# Side-chain swaps in a nanobody against a YqcC-like domain-containing protein

The target is a YqcC-like domain-containing protein from unclassified Porticoccaceae.

Target sequence: MSRTYQQLSAMAKALEKELQNEGLWLTKPPSKVALSSAEPFAVDTLSFIQWLQFLFLPRIKQMCDEAAQLPEVSSIAPMAEEYFKSHQVDGDTIVARLTLIDQLITNA

Starting nanobody, numbered sequentially along the chain: QVQLQESGGGLVQAGGSLRLSCAASGSISSSNDMGWYRQAPGKEREQVAGIYFNGITNYADSVKGRFTISRDNDTVYLQMNSLKPEDTAVYYCAASTRLGYPGPGAFDYWGQGTQVTVSS

Here is the predicted structure of the unmutated complex.
Amino acid sequence: MSRTYQQLSAMAKALEKELQNEGLWLTKPPSKVALSSAEPFAVDTLSFIQWLQFLFLPRIKQMCDEAAQLPEVSSIAPMAEEYFKSHQVDGDTIVARLTLIDQLITNA
Amino acid sequence: QVQLQESGGGLVQAGGSLRLSCAASGSISSSNDMGWYRQAPGKEREQVAGIYFNGITNYADSVKGRFTISRDNDTVYLQMNSLKPEDTAVYYCAASTRLGYPGPGAFDYWGQGTQVTVSS
């Protein structure tokens, strides 16, 4: 596994731990239909937090496990910032984690 | 760069079957969501089927039970059984390669399309 995938895997694990520490980690998965939305970020069926937990993090893990080609661009941190602002929740640590992931993927 | 190439289209009688294939070049893997869309003359493009990185599949109501999407690494297939004249359309393969990209459209790469014509 290259250094990039090792770093990305570690960043994904750190994000998961931070979501758990903040009480944002859900125990019940969304329905199969909700997880198969054709809309960007499953915006029609999932909250941003559900999308992070049930689609984004599992996809990152699979990409690292398969050494899959990373996307050329990642811009998730701004979405997280907007979500936490609109829900009046202090998500600074989550935004910081996502900023690092965005930077790693985009600069890779 | 990612390129998608459809094949398997053609003319078939109602009740017949066709199997579409989509070969992805470049960096497409099972970590990428892929799907099939179709556009009939005078109609909007619609999703026919999707296959996601986690193995979940999705189908339009109009094709459930007749069409099956499957994947073998960088190739995605659409098995189309019990074809009807209403299935006549150009069928497009699509792939999603971006994370966190703001804006509409989950799929950012598209093939050129393959014509499926179902005669009565």

All structures and effects on binding described here are computed predictions, not measurements.

## Trial 1. What does Ser30Thr/Tyr52Leu do to the starting nanobody?

Result: Predicted affinity rises sharply, and this variant becomes the parent sequence, the base for further swaps.

In CDR1, Thr30 keeps serine's hydrogen bond to target Glu66 and adds backbone and side-chain bonds to Gln62 on the same helix. In CDR2, Leu52 gives up tyrosine's packing and hydrogen bond with target Ser36 and only grazes Leu35 and Leu55. CDR3 gains contacts too: Leu99 meets target Phe56, Pro102 meets target Ala38, and Gly100 bonds backbone to backbone with target Phe41. The nanobody may be seating itself better, but neither swap can be credited alone.

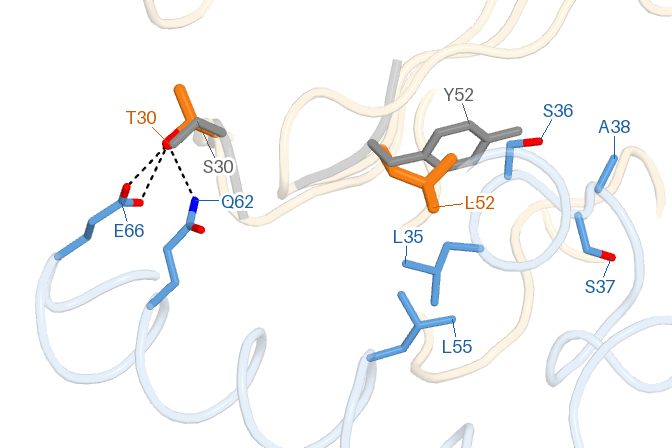
Ser30Thr/Tyr52Leu, with old side chains gray, new ones orange, and target residues including Leu35, Ser36, Leu55, Gln62 and Glu66 blue. Only one of the repeated predictions is pictured each time, with dashes for its possible hydrogen bonds; only those that persist from model to model count as bonds in the text.

## Trial 2. How does Thr30Val in CDR1 fare?

Result: Predicted affinity falls steeply, so Thr30 stays.

Threonine hydrogen-bonds to target Gln62 and Glu66, whereas the valine variant cannot be placed reliably on the target. Valine has nearly the same shape but carries a methyl in place of the hydroxyl, which suggests that this polar stretch of helix needs a hydrogen-bonding partner.

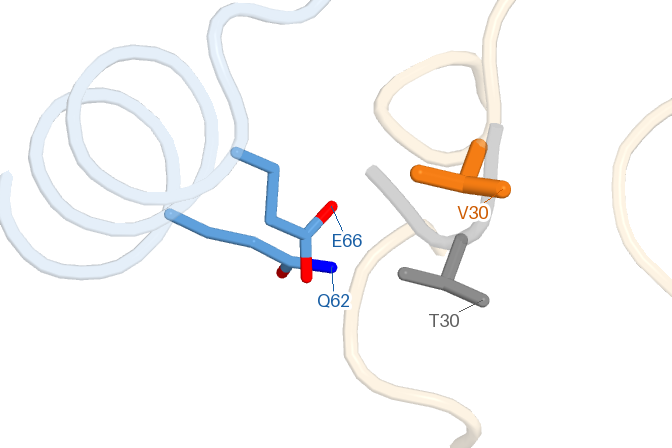
Thr30Val beside target Gln62 and Glu66.

## Trial 3. What follows from the larger side chains of Ile56Phe/Tyr101Trp?

Result: Predicted affinity falls, and neither swap is kept.

In CDR2, Phe56 adds target Lys32 to isoleucine's contacts with Leu35 and Ser36. In CDR3, Trp101 retains target Phe41 but loses Pro40. Its neighbours suffer too: Gly100 loses its backbone bond to target Phe41, and Pro102 leaves target Glu39. The larger ring may unsettle CDR3, though the swaps are not tested separately.

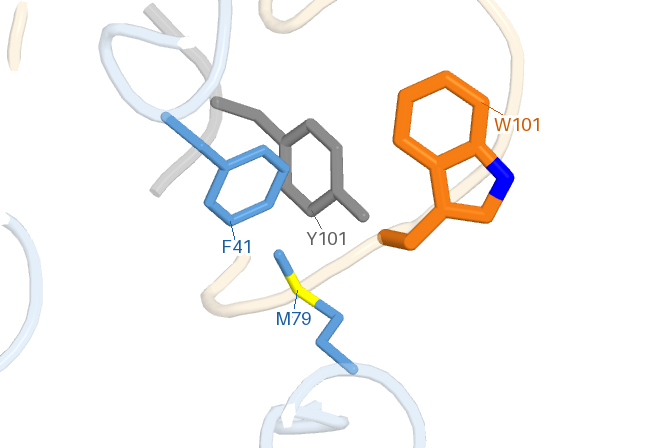
Tyr101Trp near target Phe41 and Met79, with the old binder laid onto the new pose.

## Trial 4. What happens with Ser27Tyr/Gly103Ser?

Result: There is a fall in predicted affinity, and the parent sequence stands.

Tyr27 in CDR1 rests against target Gln69, as serine does, so the ring finds no new partner. Ser103 in CDR3 loses glycine's backbone hydrogen bond to target Ala38 and only brushes Pro40. Binder Gly100 and Pro102 also lose their hold on that target loop, a loosening that may explain the fall.

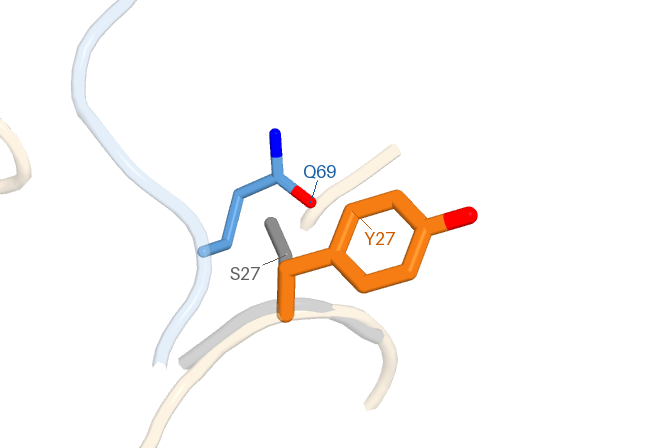
Ser27Tyr next to target Gln69.

## Trial 5. What is the effect of Phe53Arg in CDR2?

Result: Predicted affinity falls a long way, and Phe53 is retained.

Phenylalanine lies against target Leu55, Pro58 and Arg59, while its backbone hydrogen-bonds to Gln62. With arginine, no dependable binding arrangement emerges. A flexible, positively charged chain is probably a poor substitute for a ring on this largely nonpolar patch, especially beside the target's own arginine.

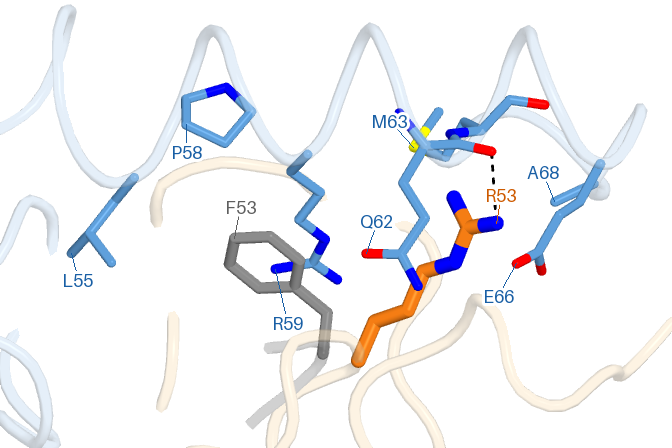
Phe53Arg among target residues including Leu55, Pro58, Arg59 and Gln62.

## Trial 6. Where does Asn32Arg in CDR1 lead?

Result: Predicted affinity falls, so Asn32 remains.

Asparagine makes only faint contact with target Arg59. Arginine also reaches target Gln69 and Leu70, but just as faintly. Binder Ser29 gains target Ala68, while Ser27 loses target Gln69 and Ser31 loses its hydrogen bond to target Glu66. The long side chain may displace CDR1, and its charge may be unwelcome near Arg59.

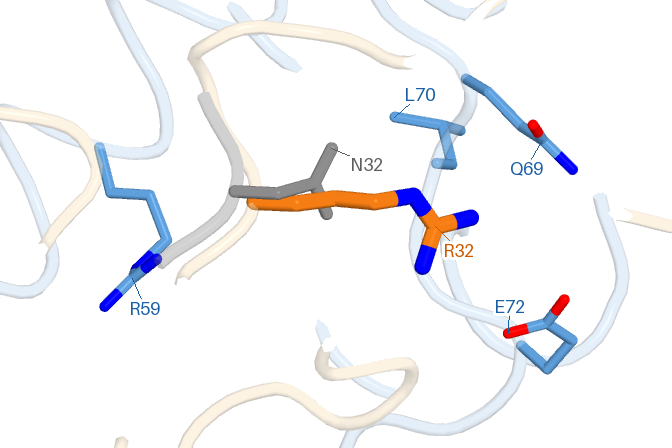
Asn32Arg with target Arg59, Gln69, Leu70 and Glu72.

## Trial 7. How does Phe53Ile/Pro102Ala compare with the parent sequence?

Result: A large fall in predicted affinity rules the pair out.

In the parent sequence, Phe53 covers target Leu55, Pro58 and Arg59, and Pro102 sits against target Ala38 and Glu39. The variant's placement is too uncertain to assign contacts. Isoleucine is hydrophobic but lacks a flat ring, and alanine lacks proline's rigidity, so on this trial alone either could be responsible.

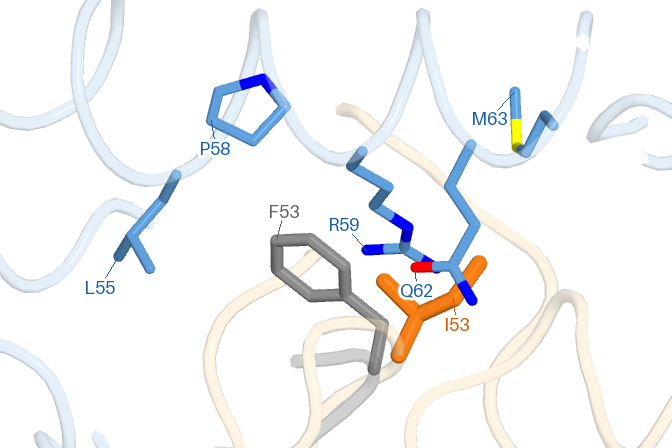
Phe53Ile with target Leu55, Pro58, Arg59, Gln62 and Met63.

## Trial 8. What comes of exchanging isomers with Ile56Leu?

Result: Predicted affinity is about unchanged, and the parent sequence keeps Ile56.

Leucine preserves this CDR2 position's contacts with target Leu35 and Ser36 and adds Lys32. Binder Leu52 gains target Ser36, while Leu99 loses target Phe56 and Pro102 loses target Ala38. Gains and losses appear to balance, suggesting that either aliphatic shape suits this site.

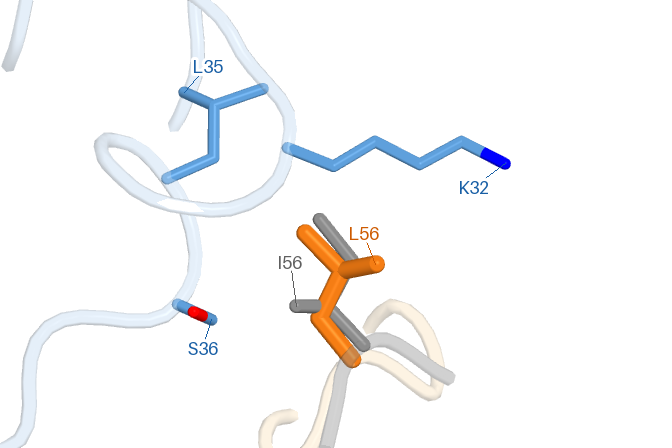
Ile56Leu beside target Lys32, Leu35 and Ser36.

## Trial 9. What does Tyr101Phe/Pro102Ala do in CDR3?

Result: Predicted affinity holds roughly level, and the swaps are not adopted.

Phe101 keeps target Pro40 but loses Phe41. Ala102 trades proline's contacts with target Ala38 and Glu39 for a light touch on Pro40. These side-chain contacts therefore seem fairly dispensable. Tolerance of Ala102 here also points to Phe53Ile as the likelier cause of the fall in trial 7.

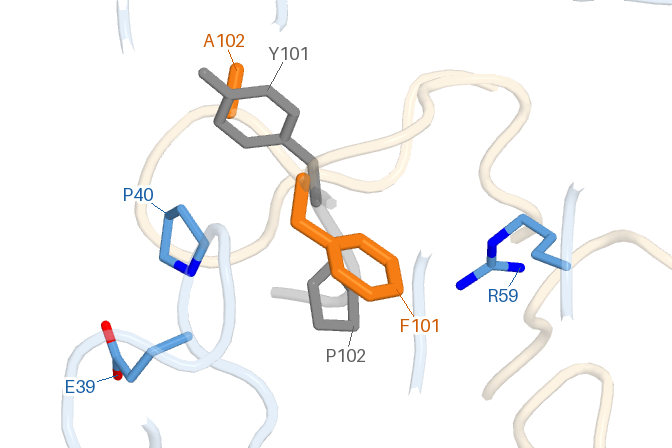
Tyr101Phe/Pro102Ala near target Glu39, Pro40 and Arg59, with the old binder laid onto the new pose.

## Trial 10. How does the design respond to Asn32Ser/Phe53Tyr?

Result: Predicted affinity falls sharply, leaving the parent sequence as it is.

Ser32, like asparagine, only skims target Arg59. Tyr53 still lies against target Leu55 and Arg59 and now hydrogen-bonds to their backbones, but loses Pro58 and the bond to Gln62. Elsewhere, binder Leu99 gains target Arg59 and Ser27 loses target Gln69. Accommodating the hydroxyl may pull the ring out of position, although Ser32 could contribute. New hydrogen bonds do not guarantee a better design.

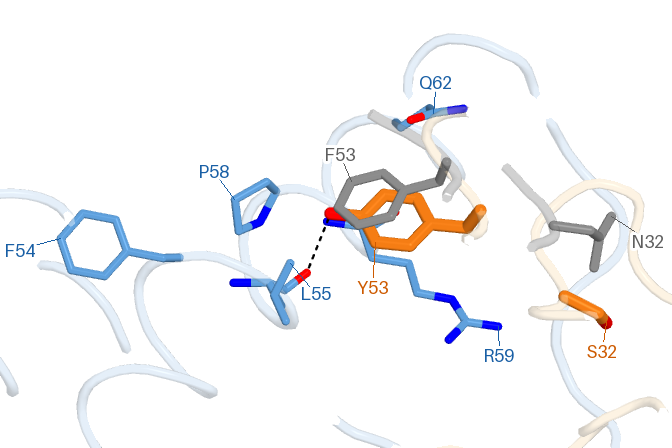
Asn32Ser/Phe53Tyr with target Phe54, Leu55, Pro58, Arg59 and Gln62.

## Trial 11. What is the outcome of Thr30Tyr/Phe53Asp?

Result: Predicted affinity falls far below that of the parent sequence, and both swaps are dropped.

Thr30 normally bonds to target Gln62 and Glu66, and Phe53 covers target Leu55, Pro58 and Arg59. The variant yields no trustworthy complex. Tyrosine may be too long for threonine's site, and aspartate puts a charge where a nonpolar ring sat.

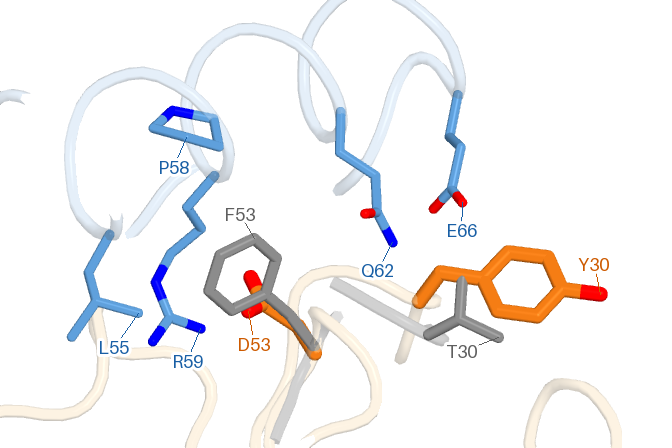
Thr30Tyr/Phe53Asp laid onto the earlier design's pose, with target Leu55, Pro58, Arg59, Gln62 and Glu66.

## Trial 12. What do the polar side chains of Phe53Ser/Leu99Thr bring?

Result: They bring a steep fall in predicted affinity and are not carried forward.

The swaps remove the ring that lies on the target helix and the CDR3 leucine that contacts target Phe56 and Pro71. Where the variant would sit is unclear. Small polar residues presumably cover these hydrophobic surfaces poorly, but each swap's share is unknown.

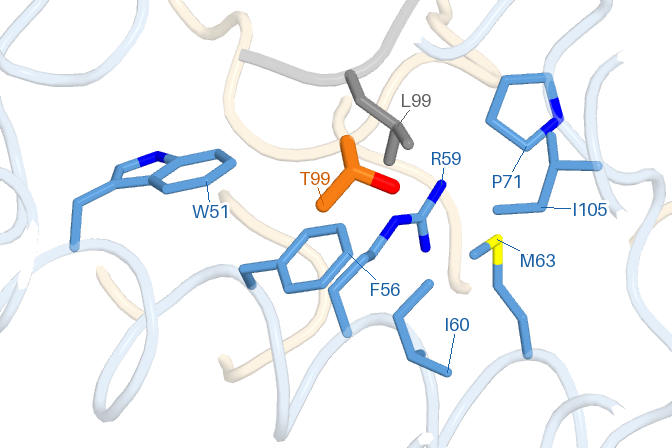
Leu99Thr among target residues including Phe56, Arg59, Met63 and Pro71.

## Trial 13. How does Gly103Leu in CDR3 fare?

Result: Predicted affinity rises, and Leu103 joins Thr30 and Leu52 in the parent sequence.

Glycine's backbone hydrogen bond with target Ala38 gives way to leucine packing against the same residue, while binder Leu99 loses target Phe56. Nonpolar contact with the alanine plausibly outweighs these losses. Ser103 in trial 4 also loses the backbone bond, but offers no such packing in return.

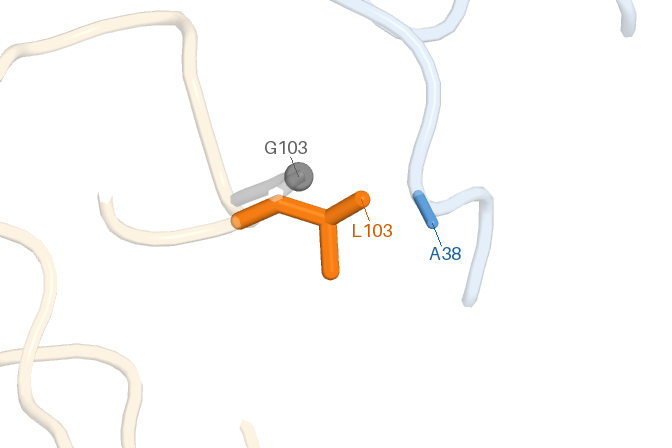
Gly103Leu next to target Ala38.

## Trial 14. What happens with Asp33Asn in CDR1?

Result: Predicted affinity falls heavily, so Asp33 stays.

Aspartate forms a salt bridge with target Arg59. Asparagine, similar in size but neutral, hardly engages that arginine, and a new contact between binder Ile56 and target Lys32 does not compensate. Because this single swap largely preserves shape, the negative charge is very likely what matters.

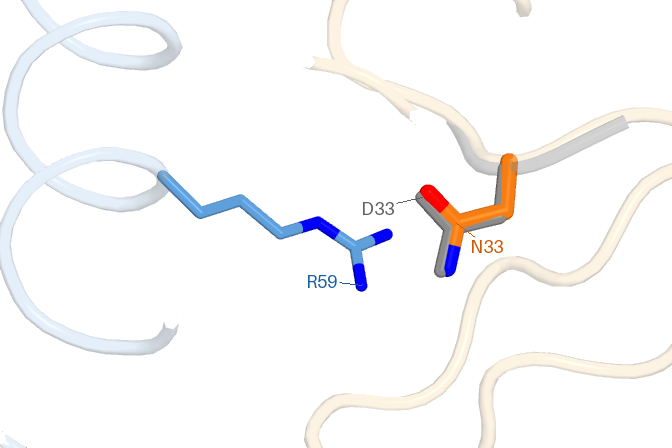
Asp33Asn beside target Arg59.

## Trial 15. Where does Asn32Phe/Leu99Asp take the design?

Result: The fall in predicted affinity is large, and the parent sequence is unchanged.

Before the swaps, Asn32 grazes target Arg59 and Leu99 rests on target Pro71. Afterwards the binder has no well-defined position. Placing a carboxylate against a nonpolar proline is probably costly, though the bulk of Phe32 could also disturb CDR1.

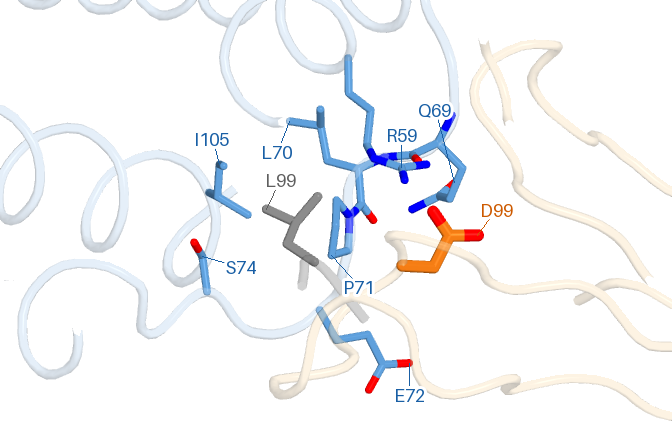
Leu99Asp laid onto the earlier design's pose, with target residues including Arg59, Leu70, Pro71 and Ile105.

## Trial 16. What does Thr30Ser/Ser31Thr do in CDR1?

Result: Predicted affinity falls sharply, and Thr30 and Ser31 both remain.

Ser30 keeps the hydrogen bond to target Glu66 but loses the backbone bond to Gln62. Thr31 keeps its backbone bond to target Arg59, yet exchanges the hydrogen bond to Glu66 for packing against Gln62, Met63 and Ala68. Further away, binder Asn58 gains packing with target Ser36 and Leu103 loses target Ala38. Moving a methyl group along by one residue seems to upset a closely fitted polar network, though neither swap is isolated.

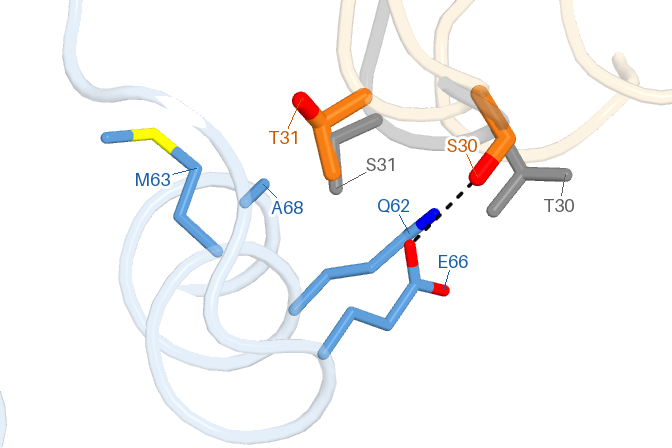
Thr30Ser/Ser31Thr with target Gln62, Met63, Glu66 and Ala68.

## Trial 17. What is the effect of Phe53Ile on its own?

Result: Predicted affinity falls steeply, and the swap is discarded.

Phenylalanine's fit against target Leu55, Pro58 and Arg59 gives way to a complex that cannot be modelled with confidence. This swap is thus enough to cause a large fall without Pro102Ala. Hydrophobicity alone seems insufficient here, and the helix surface probably favors a broad, flat ring.

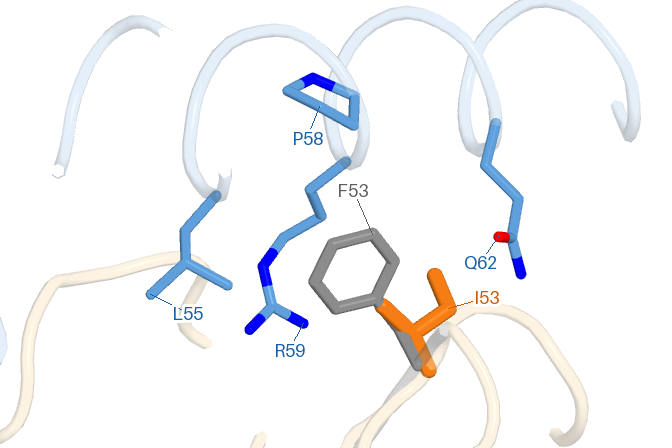
Phe53Ile laid onto the earlier design's pose, with target Leu55, Pro58, Arg59 and Gln62.

## Trial 18. What comes of Thr30Lys/Leu99Phe?

Result: Predicted affinity falls by a wide margin, so neither swap is kept.

Thr30 bonds to target Gln62 and Glu66, and Leu99 contacts target Pro71, but the variant gives no reliable contacts for comparison. Lysine could in principle pair with the glutamate, yet may be too long for threonine's site. Phenylalanine may equally crowd leucine's site.

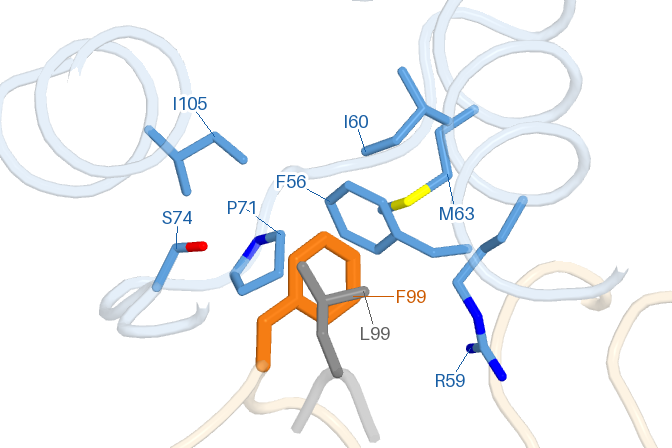
Leu99Phe among target residues including Phe56, Met63, Pro71 and Ile105.

## Trial 19. How does Phe53Asp/Leu99Val compare with the parent sequence?

Result: Predicted affinity falls greatly, and the parent sequence stands.

With Phe53's ring gone from the target helix and Leu99 shortened beside target Pro71, the prediction settles on no convincing arrangement. Losing the ring could account for this, since every variant lacking Phe53 fares much worse. The trial therefore says little about Val99.

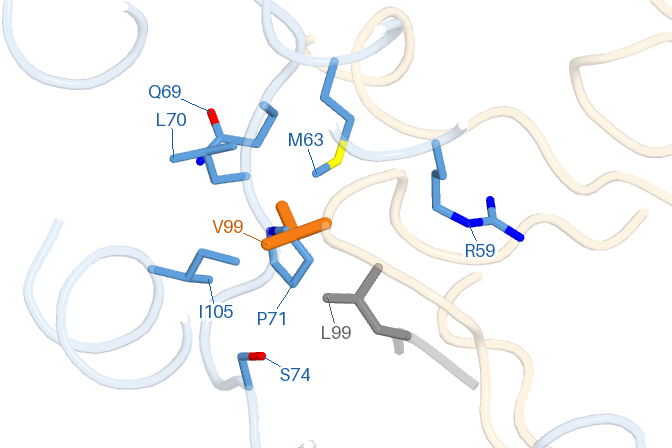
Leu99Val laid onto the earlier design's pose, with target residues including Arg59, Met63, Pro71 and Ile105.

## The final design

The best design overall comes from trial 13 and carries Ser30Thr/Tyr52Leu/Gly103Leu. Its predicted affinity is far above that of the starting nanobody, and its interface is modelled with confidence.

Final sequence: QVQLQESGGGLVQAGGSLRLSCAASGSISTSNDMGWYRQAPGKEREQVAGILFNGITNYADSVKGRFTISRDNDTVYLQMNSLKPEDTAVYYCAASTRLGYPLPGAFDYWGQGTQVTVSS

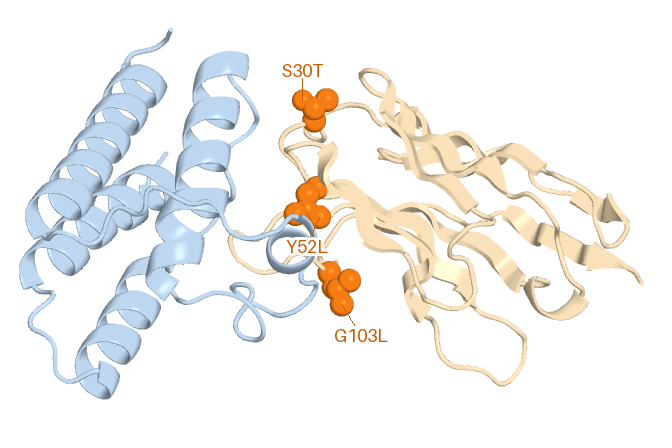
The whole final complex, with the target pale blue, the binder pale orange, and side chains that differ from the start as orange spheres.

## What does this target want from a binder?

The predictions favor a precise fit to the target's helical surface from Leu55 to Glu66, and single swaps identify three binder positions that carry it. Position 53 favors phenylalanine, lying across target Leu55, Pro58 and Arg59. Position 33 favors a negative charge, with aspartate pairing with target Arg59. Position 30 favors threonine, whose side chain bonds to target Glu66 and whose backbone bonds to Gln62. Binder Ser31 extends this polar network.

The predictions also favor nonpolar contact with the target's Ala38 to Phe41 loop through binder Leu103, alongside the backbone bond made by Gly100. There is some freedom elsewhere in the binder: position 56 accepts isoleucine or leucine, and Tyr101Phe/Pro102Ala is about neutral. Leucines at 52 and 99 are reasonable to keep, although neither position is ever changed alone.

The swaps to avoid, by these predictions, are those that replace binder Phe53, neutralize Asp33, remove the hydroxyl of Thr30 or put arginine at position 32. Larger aromatic side chains at positions 27, 30, 32, 56, 99 and 101 also accompany falls in predicted affinity, but only in paired swaps, so that warning is less certain.